The starting design is an antibody Fv modelled against a ubiquitin-like protein from Glarea lozoyensis.

Target: MSDNEMSPEEEKPKIDNTILIRLKNQSAQESTFKIKPTTLFEKIINAYAKMHGKKVDTFRFFFDGHRLQATDTPKSLEMADGDLVDVFLEQTGGGC

Starting design: VH: EVQLLESGGGLVQPGGSLRLSCAASGFTFSDYNMAWVRQAPGKGLEWVSLLNDEGILKYYADSVKGRFTISRDNSKNTLFLQMNRLRVEDTAVYFCVRGHPDTFTTIDLWGRGTLVTVSS VL: DIQMTQSPSTLSASVGDRVTMTCRASQTFDITVAWYQQKPGKAPKLLIYQNSNLASGIPSRFSGSGSGTEFTLTISSLQPDDVATYYCQQISYDLTFGLGTKVEIK

Every structure and every effect on binding here is computed, a judgement of a predicted interface rather than a measurement. Binder residues carry the prefix VH or VL, and numbering runs sequentially along each chain.

CDR-H2 lies along a target strand, with backbone hydrogen bonds from VH I56 and K58 to target K34 and T32. On the neighbouring helix, target M51 is surrounded by VH N33, L50, L57, Y59 and F104, while target K50 and K43 form salt bridges with VH D53 and E54. CDR-L3 adds contacts through VL Y93 and D94. Each mutant is compared with the incumbent, the best design so far.

## Mutant 1: VL 93

VL Y93->R is predicted to make the Fv bind worse. The tyrosine rests against target H52 and F59, whereas the arginine mutant cannot be placed reliably. A flexible, charged chain is probably a poor substitute for a ring among these aromatic neighbours.

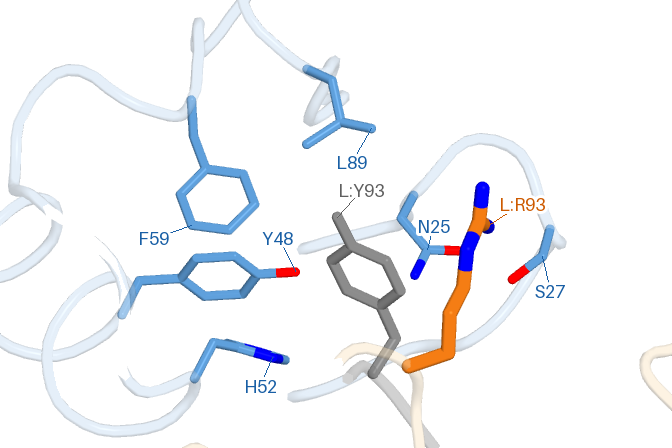
VL Y93->R is overlaid on the earlier pose near target H52 and F59, with the old side chain gray, the new one orange and target residues blue. Only one of the repeated predictions is pictured each time, with dashes for its possible hydrogen bonds; only those that persist from model to model count as bonds in the text.

## Mutant 2: VH 33

With VH N33->A, predicted engagement falls below the incumbent's. This CDR-H1 asparagine touches target M51, and trimming it leaves the binding mode uncertain. In this background, it may help fill the space around the methionine.

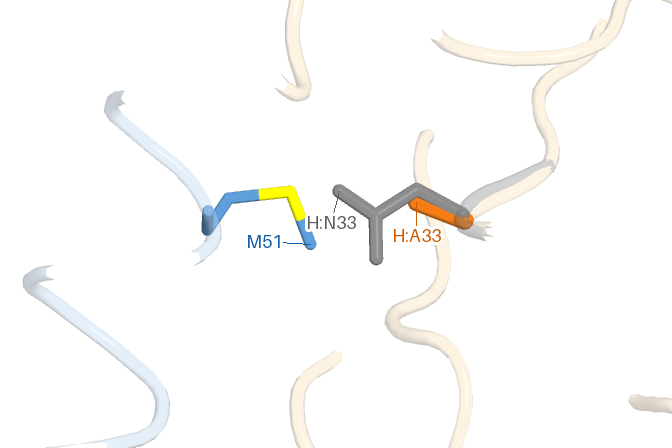
VH N33->A is overlaid on the earlier pose beside target M51.

## Mutant 3: VH 53 and 58

Owing to VH D53->Y + VH K58->R, the modelled complex weakens. Tyrosine lacks the charge that pairs VH D53 with target K50, while arginine could in principle keep the backbone bond to target T32. No dependable pose emerges, and the two effects cannot be separated.

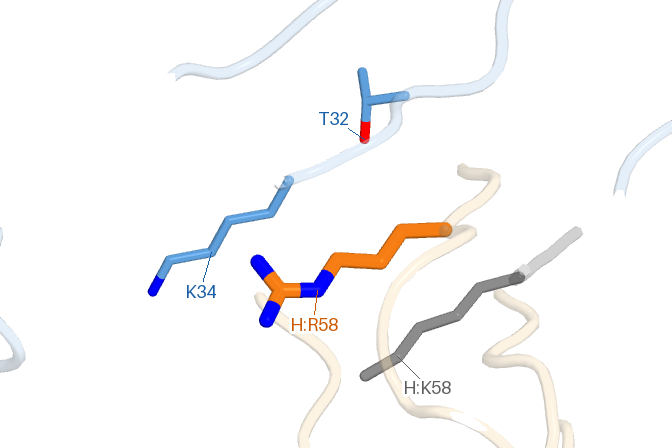
VH K58->R is shown with target T32 and K34.

## Mutant 4: VL 94

Grafting VL D94->T onto the incumbent leaves its predicted grip about the same. Aspartate lies against target Q29, and threonine only grazes target S27 and Q29, so the charge seems to matter little here. The starting design remains the incumbent.

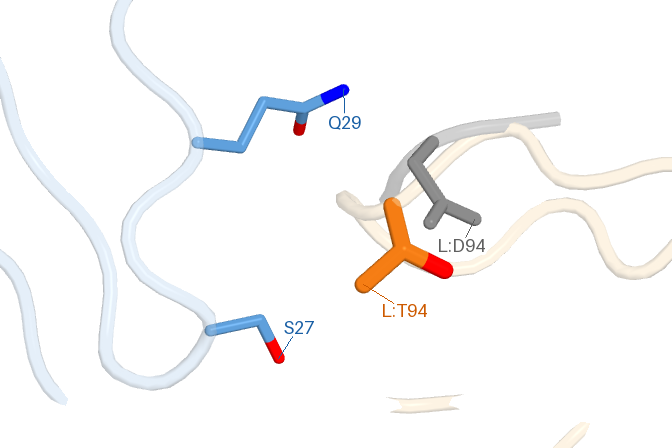
VL D94->T is shown with target S27 and Q29.

## Mutant 5: VL 91

VL I91->T is expected to make the Fv bind better, and the change is carried forward. Neither isoleucine nor the smaller, more polar threonine keeps a steady contact with the target from this CDR-L3 position. The contacts do not explain the gain.

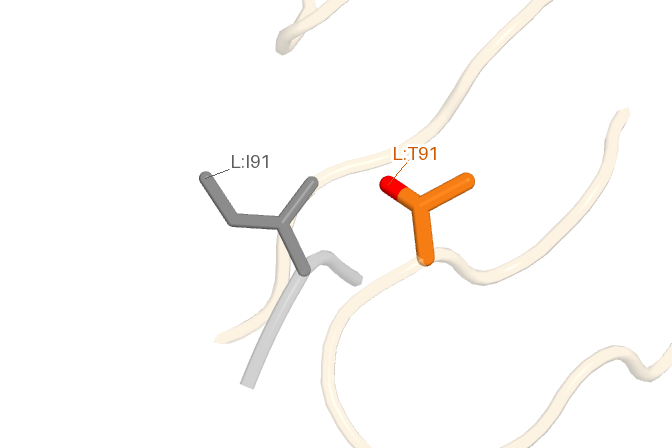
VL I91->T is shown, with no target residue near enough to draw.

## Mutant 6: VL 32

With VL T32->L, computed engagement is sharply reduced. This CDR-L1 threonine has no lasting target contact, yet the leucine mutant has no reliable placement. The larger side chain might disturb neighbouring loops, but the contacts offer no explanation.

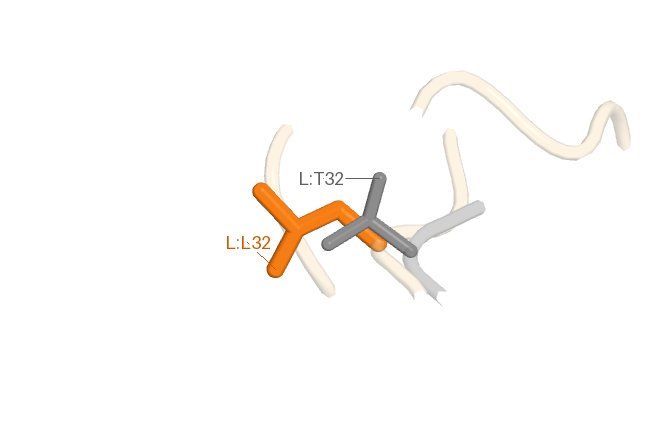
VL T32->L is overlaid on the earlier pose, with no target residue near enough to draw.

## Mutant 7: VH 104

As a result of VH F104->Y, the predicted complex weakens greatly. In the incumbent, this CDR-H3 phenylalanine sits against target M51 and H52; with tyrosine, the pose is uncertain. The added hydroxyl needs room and a polar partner, which this version of the site may not supply.

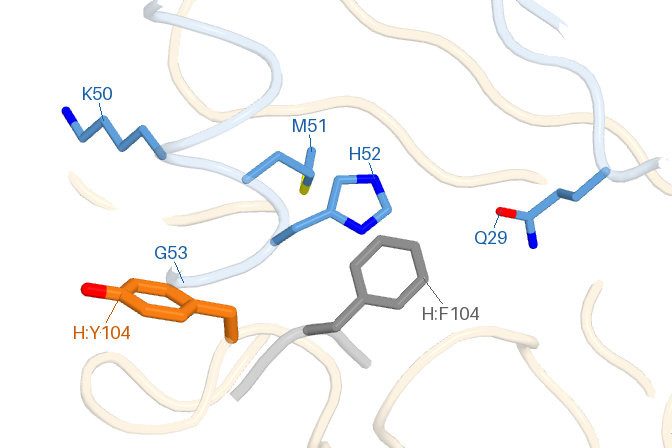
VH F104->Y is overlaid on the earlier pose near target K50, M51 and H52.

## Mutant 8: VH 104

Putting VH F104->I into the incumbent loosens its modelled grip considerably. The ring against target M51 and H52 gives way to a branched aliphatic group, and no trustworthy pose results. Hydrophobicity alone appears insufficient here.

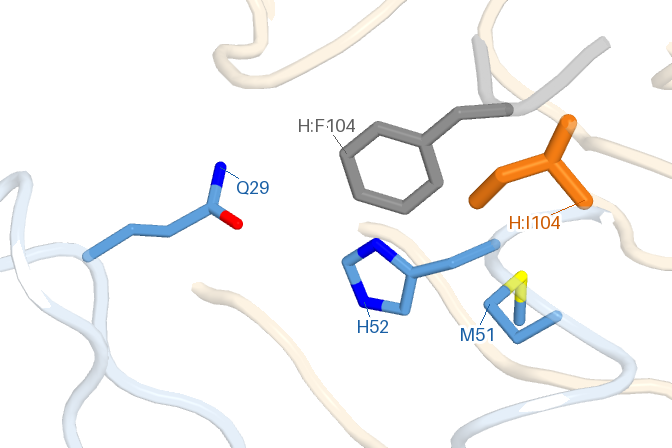
VH F104->I is overlaid on the earlier pose near target Q29, M51 and H52.

## Mutant 9: VH 51 and 59

VH L51->I + VH Y59->V is predicted to make binding far worse. VH L51 only brushes target M51, but VH Y59 contacts target Q29, S31 and M51 and hydrogen-bonds to H52. The mutant's placement is unresolved. Losing the tyrosine is a plausible cause, though the pair does not isolate it.

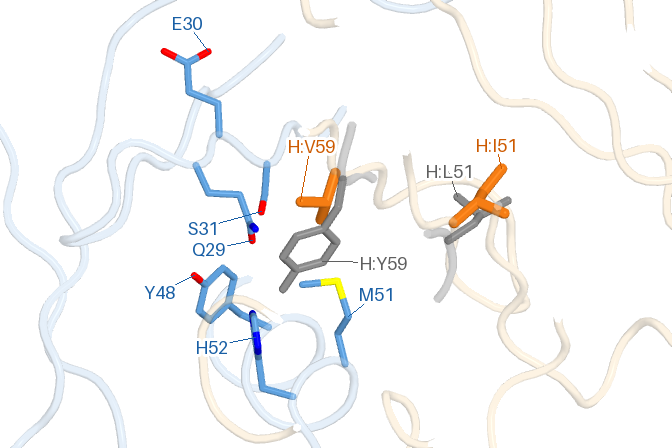
VH L51->I + VH Y59->V is shown with target Q29, S31, M51 and H52.

## Mutant 10: VH 59

With VH Y59->D, predicted engagement drops far below the incumbent's, and no convincing pose remains. Tyrosine spans the gap between the target's strand and helix. Aspartate is probably too short for this, and it would bring a charge close to nonpolar target M51.

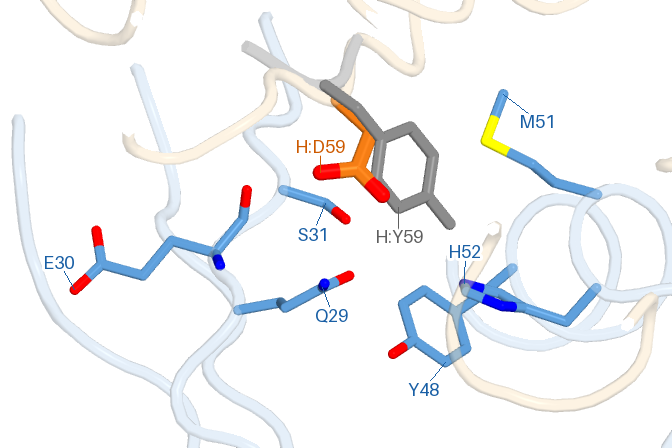
VH Y59->D is shown with target Q29, S31, M51 and H52.

## Mutant 11: VH 59

Owing to VH Y59->K, the modelled complex weakens. The pose shifts, and lysine keeps the contact with target S31 but loses those with Q29, M51 and H52. Length alone apparently cannot replace a broad ring with a polar tip.

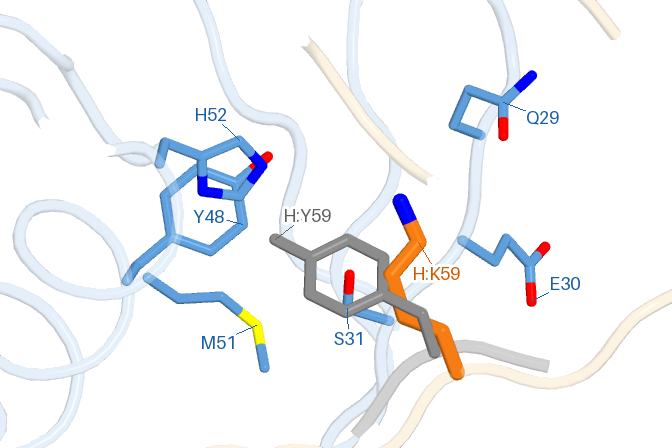
VH Y59->K is shown with target Q29, S31, M51 and H52.

## Mutant 12: VH 57

Grafting VH L57->H onto the incumbent greatly loosens its predicted hold. Leucine nestles among target F33, Y48 and M51, a hydrophobic patch between strand and helix. The mutant cannot be positioned with confidence, and a polar, rigid ring likely suits that patch poorly.

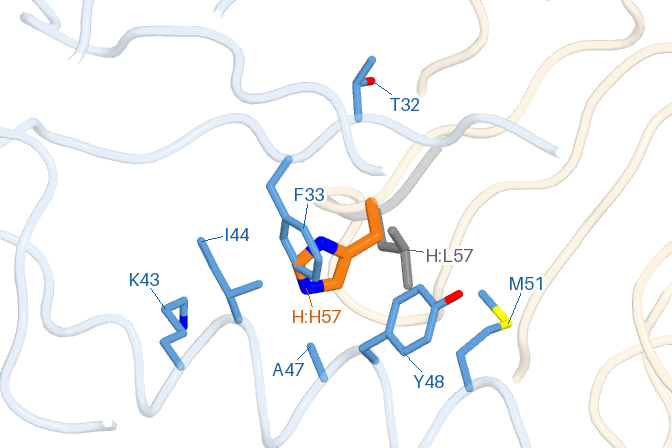
VH L57->H is overlaid on the earlier pose near target F33, Y48 and M51.

## Mutant 13: VH 56 and VL 95

VH I56->P + VL L95->Y is expected to make the Fv bind much worse. VH I56 leans on target F33 and K43 and pairs its backbone with target K34, while VL L95 just reaches target Q29. Proline lacks an amide hydrogen and could disrupt the pairing, or tyrosine could crowd its surroundings. With two changes and no reliable pose, the cause stays open.

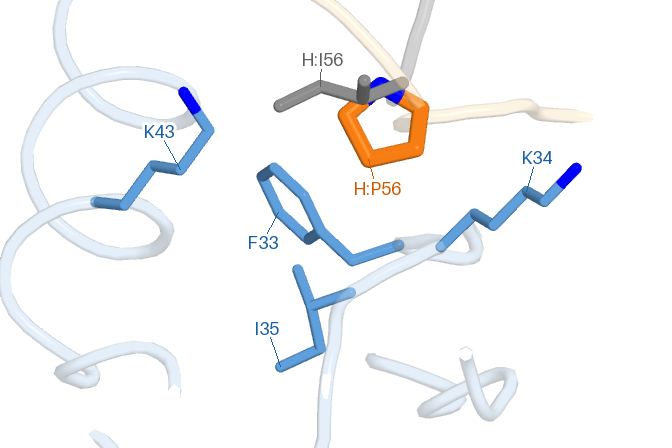
VH I56->P is overlaid on the earlier pose near target F33, K34 and K43.

## Mutant 14: VH 57 and 58

With VH L57->Y + VH K58->R, computed engagement is greatly reduced. The original pair supplies the contacts with target F33, Y48 and M51 and the backbone bond to T32; the mutant's pose is uncertain. Tyrosine may be too bulky for the patch, but the arginine is not tested alone and could also contribute.

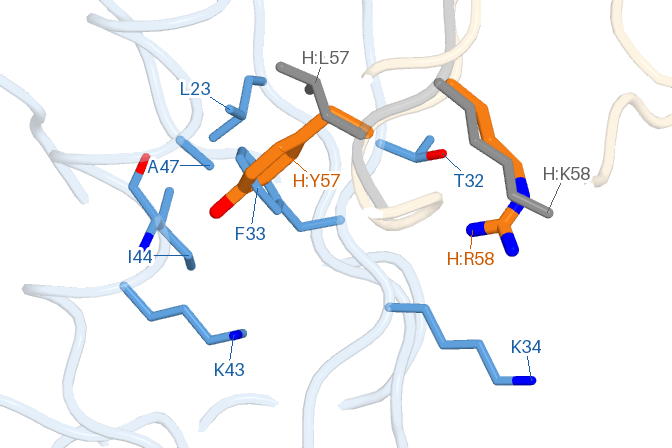
VH L57->Y + VH K58->R is overlaid on the earlier pose near target T32, F33 and K34.

## Mutant 15: VH 58

As a result of VH K58->F, the predicted complex strengthens greatly, and this mutant becomes the incumbent. The backbone bond to target T32 persists, while VH L57 loses its contact with target Y48, so the contacts do not account for the gain. Phenylalanine may favor the strand conformation, or it may help to remove a positive charge near target K34.

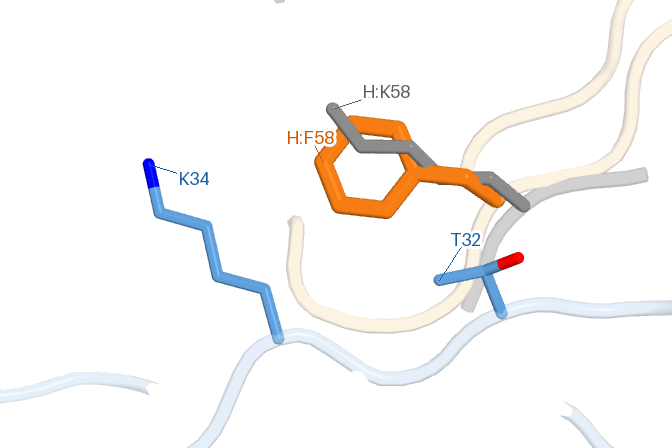
VH K58->F is shown with target T32 and K34.

## Mutant 16: VH 57 and 104

Adding VH L57->I + VH F104->L to the incumbent severely loosens its modelled grip. Beforehand, VH L57 meets target F33 and M51, and VH F104 meets target K50 and M51; afterwards, no pose is dependable. Both changes preserve hydrophobicity, which suggests that shape matters at one or both positions.

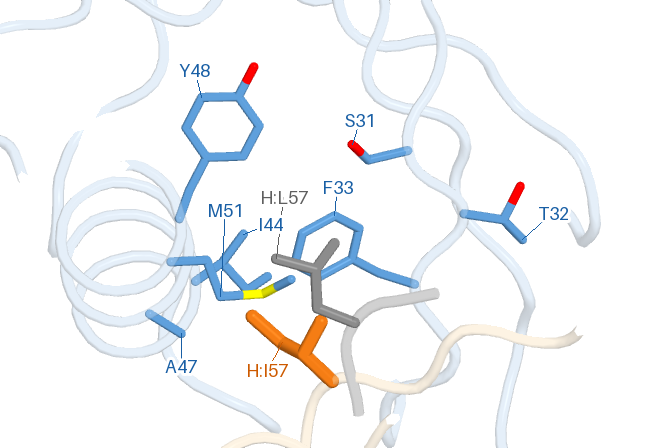
VH L57->I is shown with target F33, A47, Y48 and M51.

## Mutant 17: VH 33 and 104

VH N33->A + VH F104->Y is predicted to make the Fv bind better, and both changes are kept. Alanine gives up what is by now a faint contact with target M51. Tyrosine stays against target K50 and M51 and adds a backbone-to-backbone hydrogen bond with K50. Elsewhere, VH I56 gains target I35, VH L57 gains target A47, and VH P101 forms a backbone hydrogen bond to target K50. VH L50 loses target M51, and the salt bridge from VH D53 to target K50 disappears.

Each change is unfavorable alone in an earlier background. The smaller residue may make room for the larger, but VH F58 is also new since those mutants, so mutual compensation is only one possible reading.

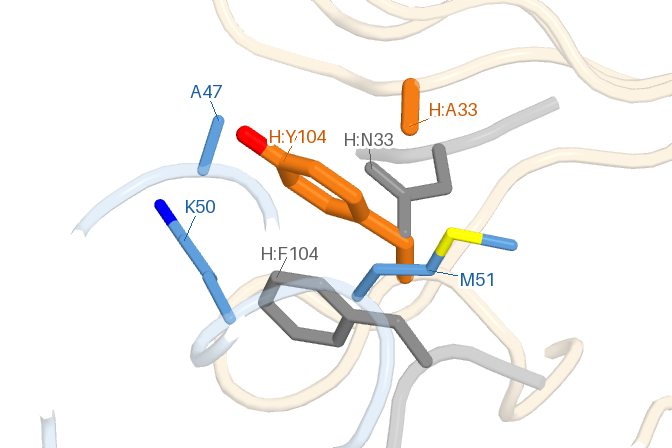
VH N33->A + VH F104->Y is shown with target A47, K50 and M51.

## What the target asks of a binder

The best design combines VL I91->T + VH K58->F + VH N33->A + VH F104->Y. Its interface is confidently modelled, and it is predicted to bind far better than the start.

Final design: VH: EVQLLESGGGLVQPGGSLRLSCAASGFTFSDYAMAWVRQAPGKGLEWVSLLNDEGILFYYADSVKGRFTISRDNSKNTLFLQMNRLRVEDTAVYFCVRGHPDTYTTIDLWGRGTLVTVSS VL: DIQMTQSPSTLSASVGDRVTMTCRASQTFDITVAWYQQKPGKAPKLLIYQNSNLASGIPSRFSGSGSGTEFTLTISSLQPDDVATYYCQQTSYDLTFGLGTKVEIK

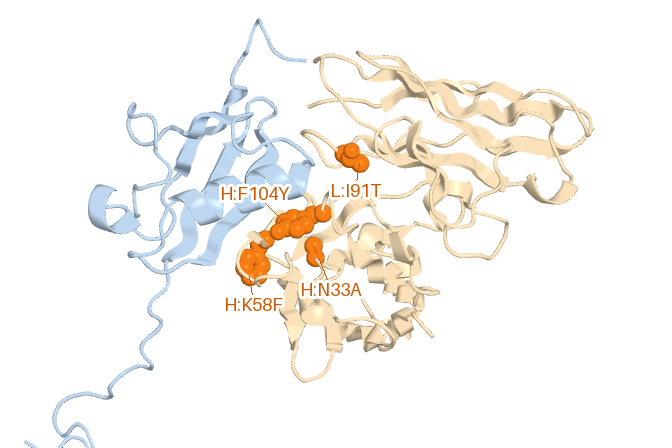
The final complex is shown with the target pale blue, the binder pale orange and the side chains that differ from the start as orange spheres.

The predictions favor a binder that pairs with the target strand and encloses target M51 on the helix. In CDR-H2, this means backbone bonds from VH 56 and 58, with a hydrophobic isoleucine at the first and phenylalanine preferred to lysine at the second. It also means leucine at VH 57 against target F33 and M51, and tyrosine at VH 59 bridging strand and helix. Aromatic rings are favored at VL 93, beside target F59, and at VH 104, against target K50 and M51. Salt bridges from VH E54 to target K43 and from VL D30 to target K54 accompany this core, though their contribution is untested.

Away from direct contact, the predictions prefer threonine to isoleucine at VL 91 and to leucine at VL 32, while VL 94, at the interface, accepts either aspartate or threonine. They disfavor charges in place of the interface tyrosines, histidine at VH 57 and an aliphatic residue at VH 104. Tyrosine at VH 104 is favored only in the design that also carries VH A33 and F58, so it should be judged together with its background.